The problem this site posed was how to hold a surface made largely of β-strands. Its exposed strand backbone could pair with a binder's loop, but the side chains around it were mixed: greasy leucine, valine and phenylalanine beside histidine, tyrosine and arginine. A binder had to cover the nonpolar patches, satisfy the polar groups and keep its own backbone in register, all at once. The target was a nuclear transport factor 2 family protein from Actinomycetes, and the binder was a nanobody. All structures and binding effects described here were computed; none was measured in a laboratory.

Target sequence: MKGASPPTSAASQHLLGNHRVEVSGDRARSLTYARVHHQGAGPFAGRSYECLGEYDDHWARTPAGWLLTSRVFAMTMSIGDVGVLQPG

Starting nanobody sequence: QVQLQESGGGLVQAGGSLRLSCAASGTGIGGKNLGWYRQAPGKEREFVATIDFLGFPIYADSVKGRFTISRDNAKNTVYLQMNSLKPEDTAVYYCAVSEGFEISLGGGWDYWGQGTQVTVSS

Predicted complex (target, then binder):
Amino acid sequence: MKGASPPTSAASQHLLGNHRVEVSGDRARSLTYARVHHQGAGPFAGRSYECLGEYDDHWARTPAGWLLTSRVFAMTMSIGDVGVLQPG
Amino acid sequence: QVQLQESGGGLVQAGGSLRLSCAASGTGIGGKNLGWYRQAPGKEREFVATIDFLGFPIYADSVKGRFTISRDNAKNTVYLQMNSLKPEDTAVYYCAVSEGFEISLGGGWDYWGQGTQVTVSS
Repeated sequence: MKGASPPTSAASQHLLGNHRVEVSGDRARSLTYARVHHQGAGPFAGRSYECLGEYDDHWARTPAGWLLTSRVFAMTMSIGDVGVLQPG
Repeated sequence: QVQLQESGGGLVQAGGSLRLSCAASGTGIGGKNLGWYRQAPGKEREFVATIDFLGFPIYADSVKGRFTISRDNAKNTVYLQMNSLKPEDTAVYYCAVSEGFEISLGGGWDYWGQGTQVTVSS
């Protein structure tokens, strides 16, 4: 039975910075620093998970606009309990 | 085995709203990347929205401000709230799940759903 567990994360915040974009024709790459904080809930009340890293994104131009073609999150450090992100 | 089941599609008039759901079984979605893609007849599958394992959403420019991706790890479900729908949003919508730190169009997703049809009449 899925979906019966209480959520393990109550709140989150993403701080983004140092955004760099390079566009070449119909392709683009963006690099963005991220500091992400998740506060625990339910069985993880009183715990948190914080992750710092960089999103390395590639994009392609289409008639509908720019579309993400790949994203890599390059984590540089983390603090706390990753269980906040998943119940079990 | 992992299975993904989309629901919530249908016929709607332009300007209307739909909420798509994708229920996962055989795995939990916590800590995983989730996405929505769509494919109109005769076109290649295109990115709509993703929400990574950290909860950071990304949207295609064509849907930004109108669509909202969200995840409910306790219900093992990802959602796509689609507002202000346009005829050009007509497509089969697919949800996708991957592990790890990478999301790639067409190549980096471990599991895909069967799709749900969304039709927007003008």

Residues are numbered sequentially along each chain, not by an antibody scheme. In the starting model, CDR2 and CDR3 of the nanobody did most of the work. In CDR2, Leu54 packed against target Val36, Cys51 and Phe73, while its backbone hydrogen-bonded to target His14 and His38. Beside it, Phe56 lay against His14, Leu16, Tyr55 and Arg71 of the target, and Asp52 hydrogen-bonded to target Tyr55. In CDR3, Phe101, Ile103 and Leu105 paired backbone to backbone with target Phe73, Arg71 and Thr69.

The first step was Phe101Asn, in CDR3. What this mutation did, basically, was leave predicted binding as it was, so it was not carried forward. Phe101 had packed on target Phe73 and paired with its backbone. In the model, Asn101 lost both contacts and only grazed Arg71, Val72 and Phe73. The aromatic ring was probably contributing little here, since a small polar side chain did about as well.

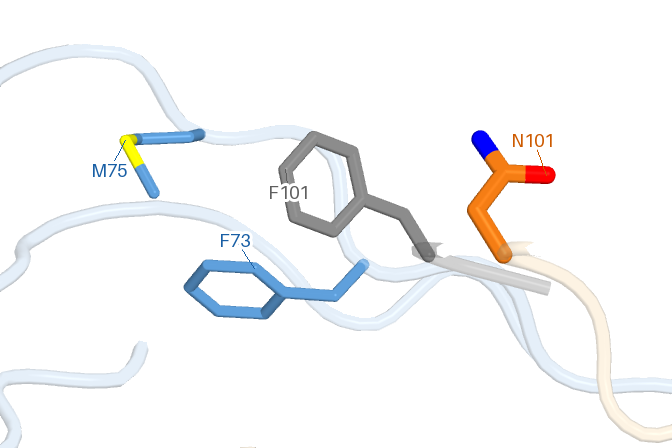
Phe101Asn in CDR3, with the old side chain gray, the new one orange and target residues Phe73 and Met75 blue. Dashes in these pictures mark polar contacts in a single prediction; some don't hold up in repeat predictions, and the text doesn't count them.

The next step was Tyr59Met, at the end of CDR2. Entry note: the Tyr59Met variant of this binder was predicted to bind the target about as tightly as the best design so far, which stayed in place. Tyr59 had made no lasting contact with the target, and the variant's modelled position was too uncertain to read contacts from. A position that doesn't touch the target probably has little direct say in binding, whether it holds an aromatic residue or a flexible nonpolar one.

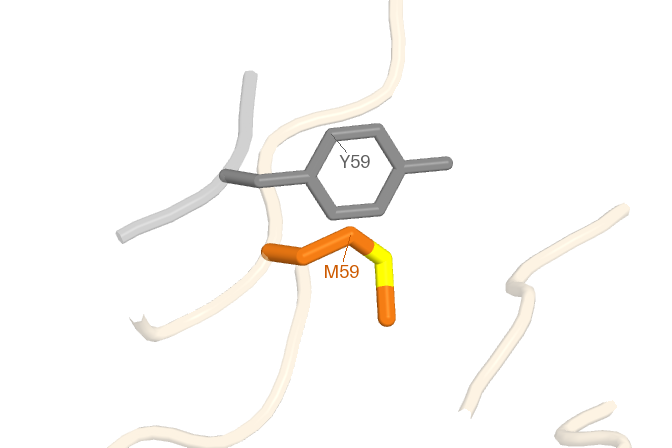
Tyr59Met in CDR2, with no target residue close enough to be drawn.

Gly30Leu put a nonpolar side chain into CDR1. In the event of this mutation, affinity for the target was predicted to stay put, and the starting design was kept. Gly30 had only brushed target Leu85 and Gln86. The model did not place Leu30 reliably, so the contacts can't show whether the added side chain ever reached the nonpolar surface nearby.

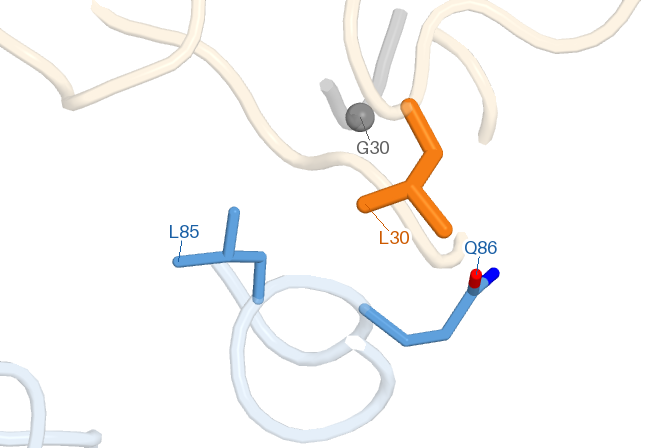
Gly30Leu in CDR1, near target residues Leu85 and Gln86.

Asp52Leu, in CDR2, swapped a charged side chain for a greasy one of similar size. Re: Asp52Leu on this binder, the prediction was that it would bind the target more loosely, and the mutation was dropped. Asp52 had hydrogen-bonded to target Tyr55 and packed against it. The variant had no dependable modelled pose, but leucine's side chain cannot form a hydrogen bond, which probably cost the design its polar link to that tyrosine.

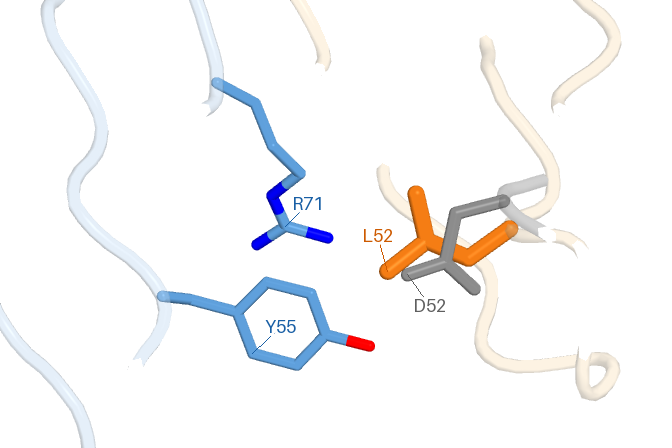
Asp52Leu in CDR2, laid onto the earlier design's pose, with target residues Tyr55 and Arg71.

Leu54Val trimmed the side chain at the middle of CDR2. What it did, basically, was reduce predicted binding, so the best design so far did not change. Leu54 had filled a nonpolar spot formed by target Val36, Cys51 and Phe73, with its backbone bonded to His14 and His38. The new pose was uncertain. Valine is also nonpolar but smaller, so it probably filled that spot less well.

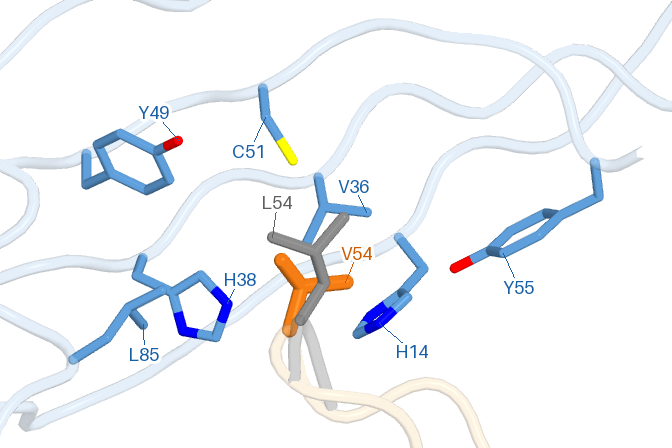
Leu54Val in CDR2, among target residues His14, Val36, His38, Tyr49, Cys51, Tyr55 and Leu85.

Leu54Phe tested the same position with a larger, aromatic side chain. Entry note: the Leu54Phe variant was predicted to bind the target less tightly than the best design so far, and it was set aside. The contacts at stake were again Val36, Cys51 and Phe73 of the target, plus the backbone bonds to His14 and His38. The model gave no trustworthy placement for Phe54. Taken with the valine result, this suggests that the site is sensitive to size as well as to greasiness.

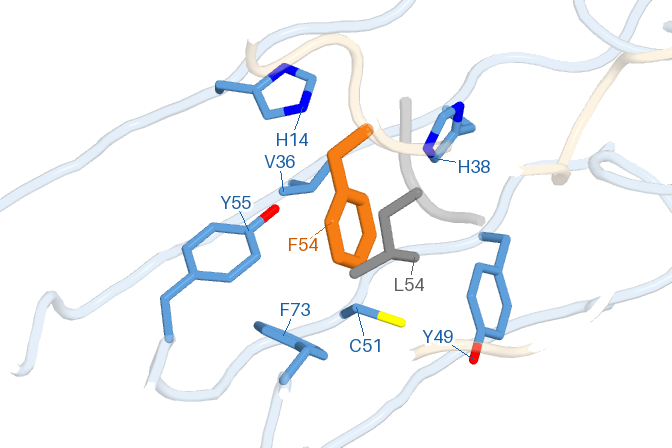
Leu54Phe in CDR2, among target residues His14, Val36, His38, Tyr49, Cys51, Tyr55 and Phe73.

Gly31Leu and Phe101Asn were then made together, one in CDR1 and one in CDR3. In the event of this pair, affinity for the target was predicted to increase, and the double mutant became the best design so far. Gly31 had merely skimmed target Leu85 and Gln86, whereas Leu31 packed on Val82, Leu85 and Gln86. Asn101 again made only slight contact. Elsewhere on the binder, Ala74 gained packing on target Pro87, and Glu102 on Ser70. Because Phe101Asn alone had looked neutral, the new nonpolar contact from Leu31 is the likelier source of the gain, though Gly31Leu was not tested by itself.

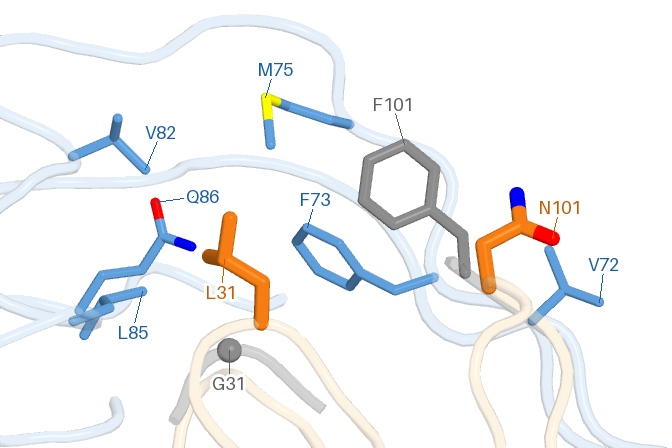
Phe101Asn and Gly31Leu, with target residues Val72, Phe73, Met75, Val82, Leu85 and Gln86.

Phe53Asn replaced an aromatic ring in CDR2 with a small polar side chain. Re: Phe53Asn on this binder, it was predicted to bind the target more loosely, and Phe53 was retained. The ring had packed on target Phe73 and Leu85. No reliable pose came out for Asn53, but its polar side chain is a poor match for two nonpolar neighbours, which probably explains the loss. The same exchange at position 101 had cost nothing, so it matters where the phenylalanine sits.

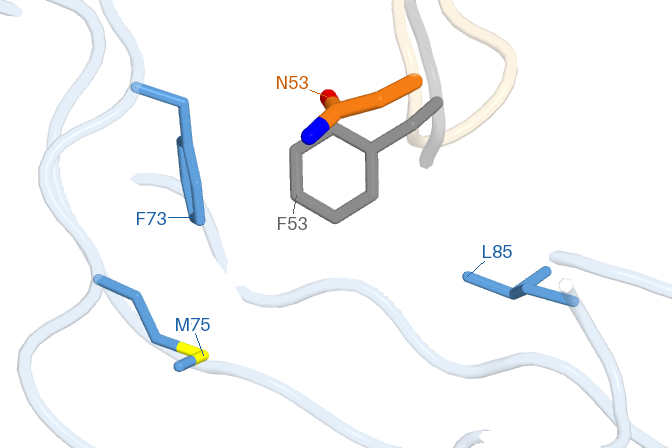
Phe53Asn in CDR2, near target residues Phe73, Met75 and Leu85.

Leu54Phe and Phe56Arg were combined in CDR2. What this pair did, basically, was reduce predicted binding by a large margin, and neither mutation was kept. Leu54 held the contacts already described, and Phe56 packed on target His14, Leu16, Tyr55 and Arg71. The modelled positions of both new side chains were unreliable. Leu54Phe had already looked harmful alone, and Phe56Arg probably added to the damage by setting a positive charge near target Arg71, but its own share was not isolated.

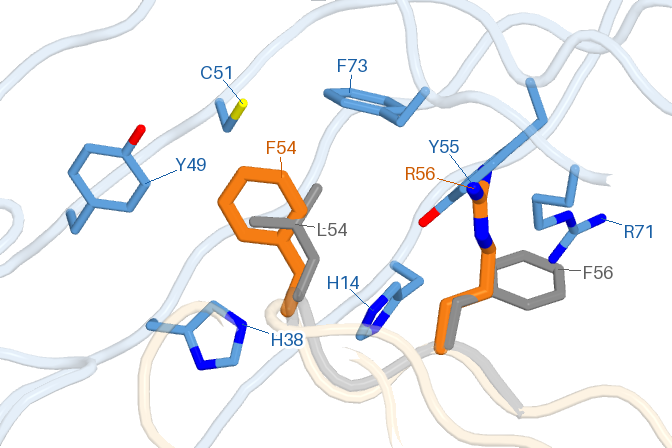
Leu54Phe and Phe56Arg, laid onto the earlier design's pose, with target residues His14, His38, Tyr49, Cys51, Tyr55, Arg71 and Phe73.

Leu31Gly and Leu105Thr came next, the first restoring the original glycine in CDR1 and the second altering CDR3. Entry note: this double variant was predicted to bind the target less tightly than the best design so far, which was left alone. Gly31 kept only a faint touch on target Leu85. Thr105 still paired with the backbone of target Thr69 and packed on it, but lost the packing on Leu68. Both mutations removed nonpolar surface, a probable reason for the drop, though the two effects can't be separated.

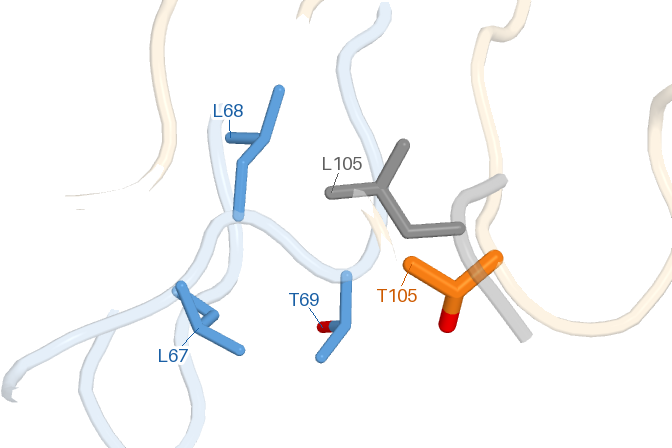
Leu105Thr in CDR3, with target residues Leu67, Leu68 and Thr69.

Ser104Asp introduced a negative charge into CDR3. In the event of this mutation, affinity for the target was predicted to increase, and Asp104 was carried forward. The contacts do not explain why. Ser104 had lightly touched target Thr69 and Ser70, and Asp104 lightly touched Thr69 alone.

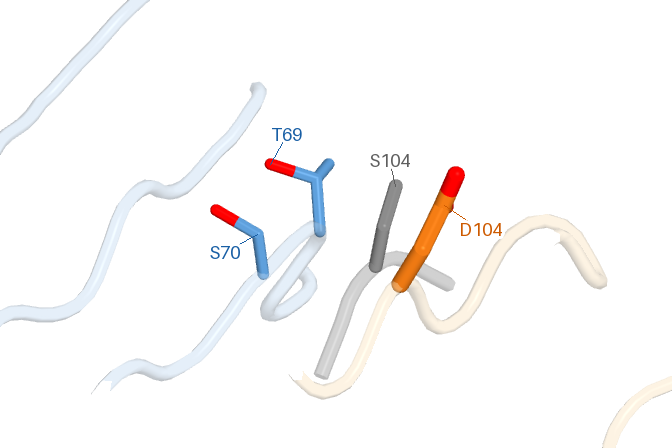
Ser104Asp in CDR3, with target residues Thr69 and Ser70.

Ile103Val shortened a nonpolar side chain in CDR3. Re: Ile103Val on this binder, it was predicted to bind the target more loosely, so isoleucine stayed. The backbone pairing with target Arg71 survived, and binder Lys75 even gained packing on target Ser5. The listed contacts therefore don't account for the loss; the slightly smaller side chain may be to blame.

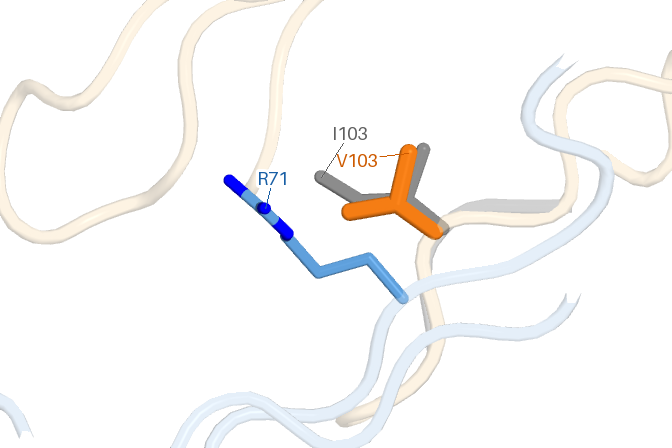
Ile103Val in CDR3, with target residue Arg71.

Leu31Asp and Asp52Glu were made together, in CDR1 and CDR2. What they did, basically, was reduce predicted binding by a large margin, and both were rejected. Leu31 had packed on target Val82, Leu85 and Gln86, while Asp31 barely reached Gln86. Glu52 kept the hydrogen bond to Tyr55 and the packing on it, and added a hydrogen bond to His14. Elsewhere, Phe56 lost its packing on Leu16 and Arg71, and Ile58 its packing on Arg71. A charge in place of leucine beside nonpolar residues probably hurt, but the step does not separate the two mutations.

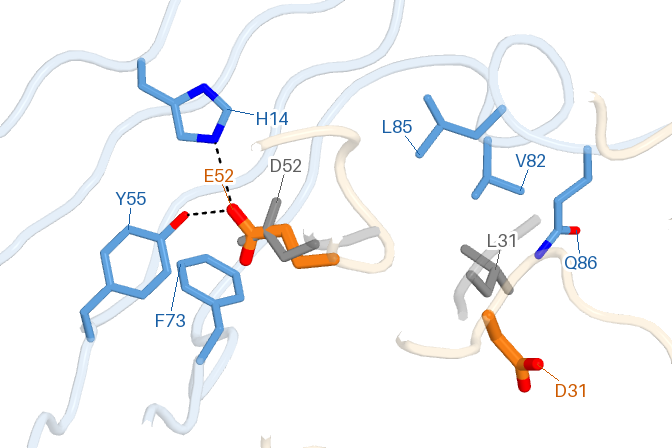
Asp52Glu and Leu31Asp, with target residues His14, Tyr55, Phe73, Val82, Leu85 and Gln86.

Phe56Met exchanged the CDR2 ring for a flexible nonpolar chain. Entry note: the Phe56Met variant was predicted to bind the target more tightly than the best design so far, and it took over that place. Met56 kept the packing on target His14, Leu16 and Tyr55 and gave up the contact with Arg71. Methionine probably suits this mixed patch because it stays nonpolar while adapting its shape more easily than a rigid ring.

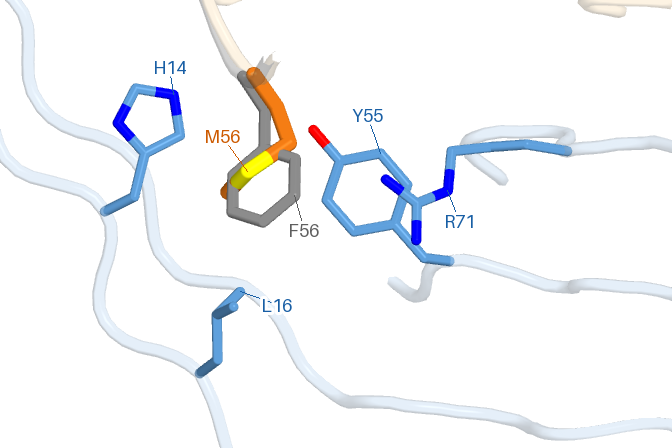
Phe56Met in CDR2, with target residues His14, Leu16, Tyr55 and Arg71.

Ile103Asp put a charge where CDR3 ran alongside the target strand. In the event of this mutation, affinity for the target was predicted to decrease sharply, and it was discarded. The backbone pairing with target Arg71 disappeared, leaving a glancing contact, and the whole binder shifted in the model. An opposite charge near arginine did not rescue binding; the loss of a nonpolar side chain probably mattered more.

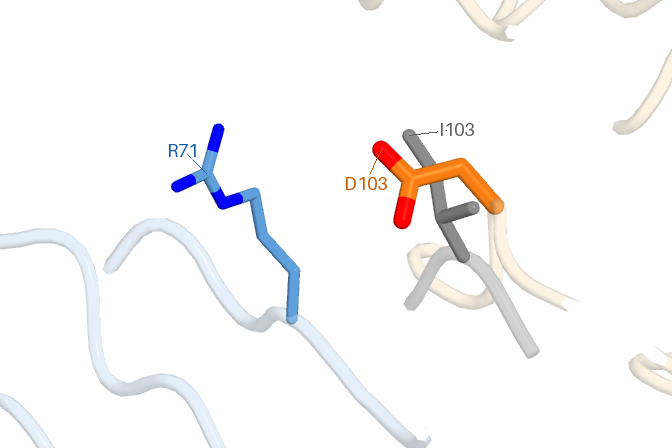
Ile103Asp in CDR3, with target residue Arg71.

Asn101Asp changed a neutral polar side chain in CDR3 to a charged one of nearly the same size. Re: Asn101Asp on this binder, it was predicted to bind the target just like the best design so far, so Asn101 remained. Both side chains only grazed target Arg71, Val72 and Phe73, which probably left the added charge little to act on.

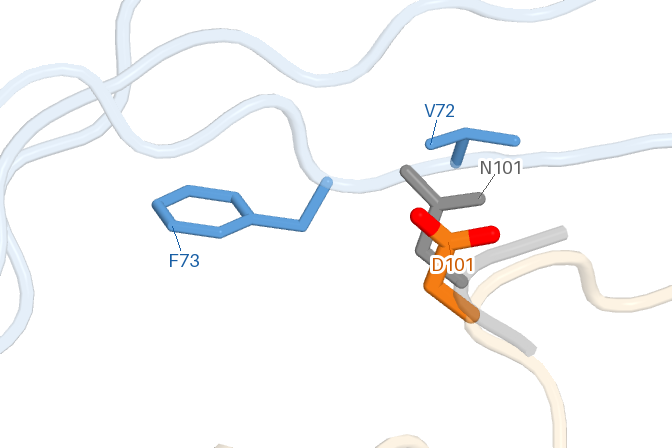
Asn101Asp in CDR3, with target residues Val72 and Phe73.

The overall best was therefore the design carrying Gly31Leu, Phe56Met, Phe101Asn and Ser104Asp. It was predicted to bind far better than the starting nanobody, through an interface modelled with moderate confidence.

Final nanobody sequence: QVQLQESGGGLVQAGGSLRLSCAASGTGIGLKNLGWYRQAPGKEREFVATIDFLGMPIYADSVKGRFTISRDNAKNTVYLQMNSLKPEDTAVYYCAVSEGNEIDLGGGWDYWGQGTQVTVSS

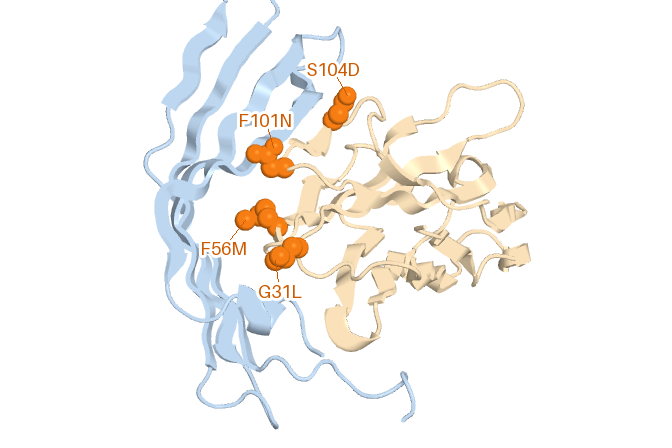
The whole final complex, with the target pale blue, the binder pale orange and the side chains that differ from the start shown as orange spheres.

The predictions favor a binder that covers this target's nonpolar patches with side chains of the right size. Position 54 wanted leucine: both valine and phenylalanine looked worse against Val36, Cys51 and Phe73. Position 53 favored an aromatic ring over asparagine, and position 56 favored flexible, nonpolar methionine over phenylalanine; arginine there fared badly, though only alongside a second mutation. At position 31, leucine appeared to help by covering Val82, Leu85 and Gln86, but every test of that position came paired with another change.

Polar groups belonged at chosen points. Asp52 was worth keeping for its hydrogen bond to Tyr55, since leucine weakened predicted binding; glutamate was never judged alone. In CDR3, Ile103 was best left as it was, with valine worse and aspartate much worse. Leu105 is probably worth keeping too, though its threonine variant was tested only in a pair. Position 101 tolerated phenylalanine, asparagine and aspartate about equally, and aspartate at 104 helped for reasons the contacts don't show. The main things to avoid were charges in place of the nonpolar side chains that hold the interface, and changes of size at position 54.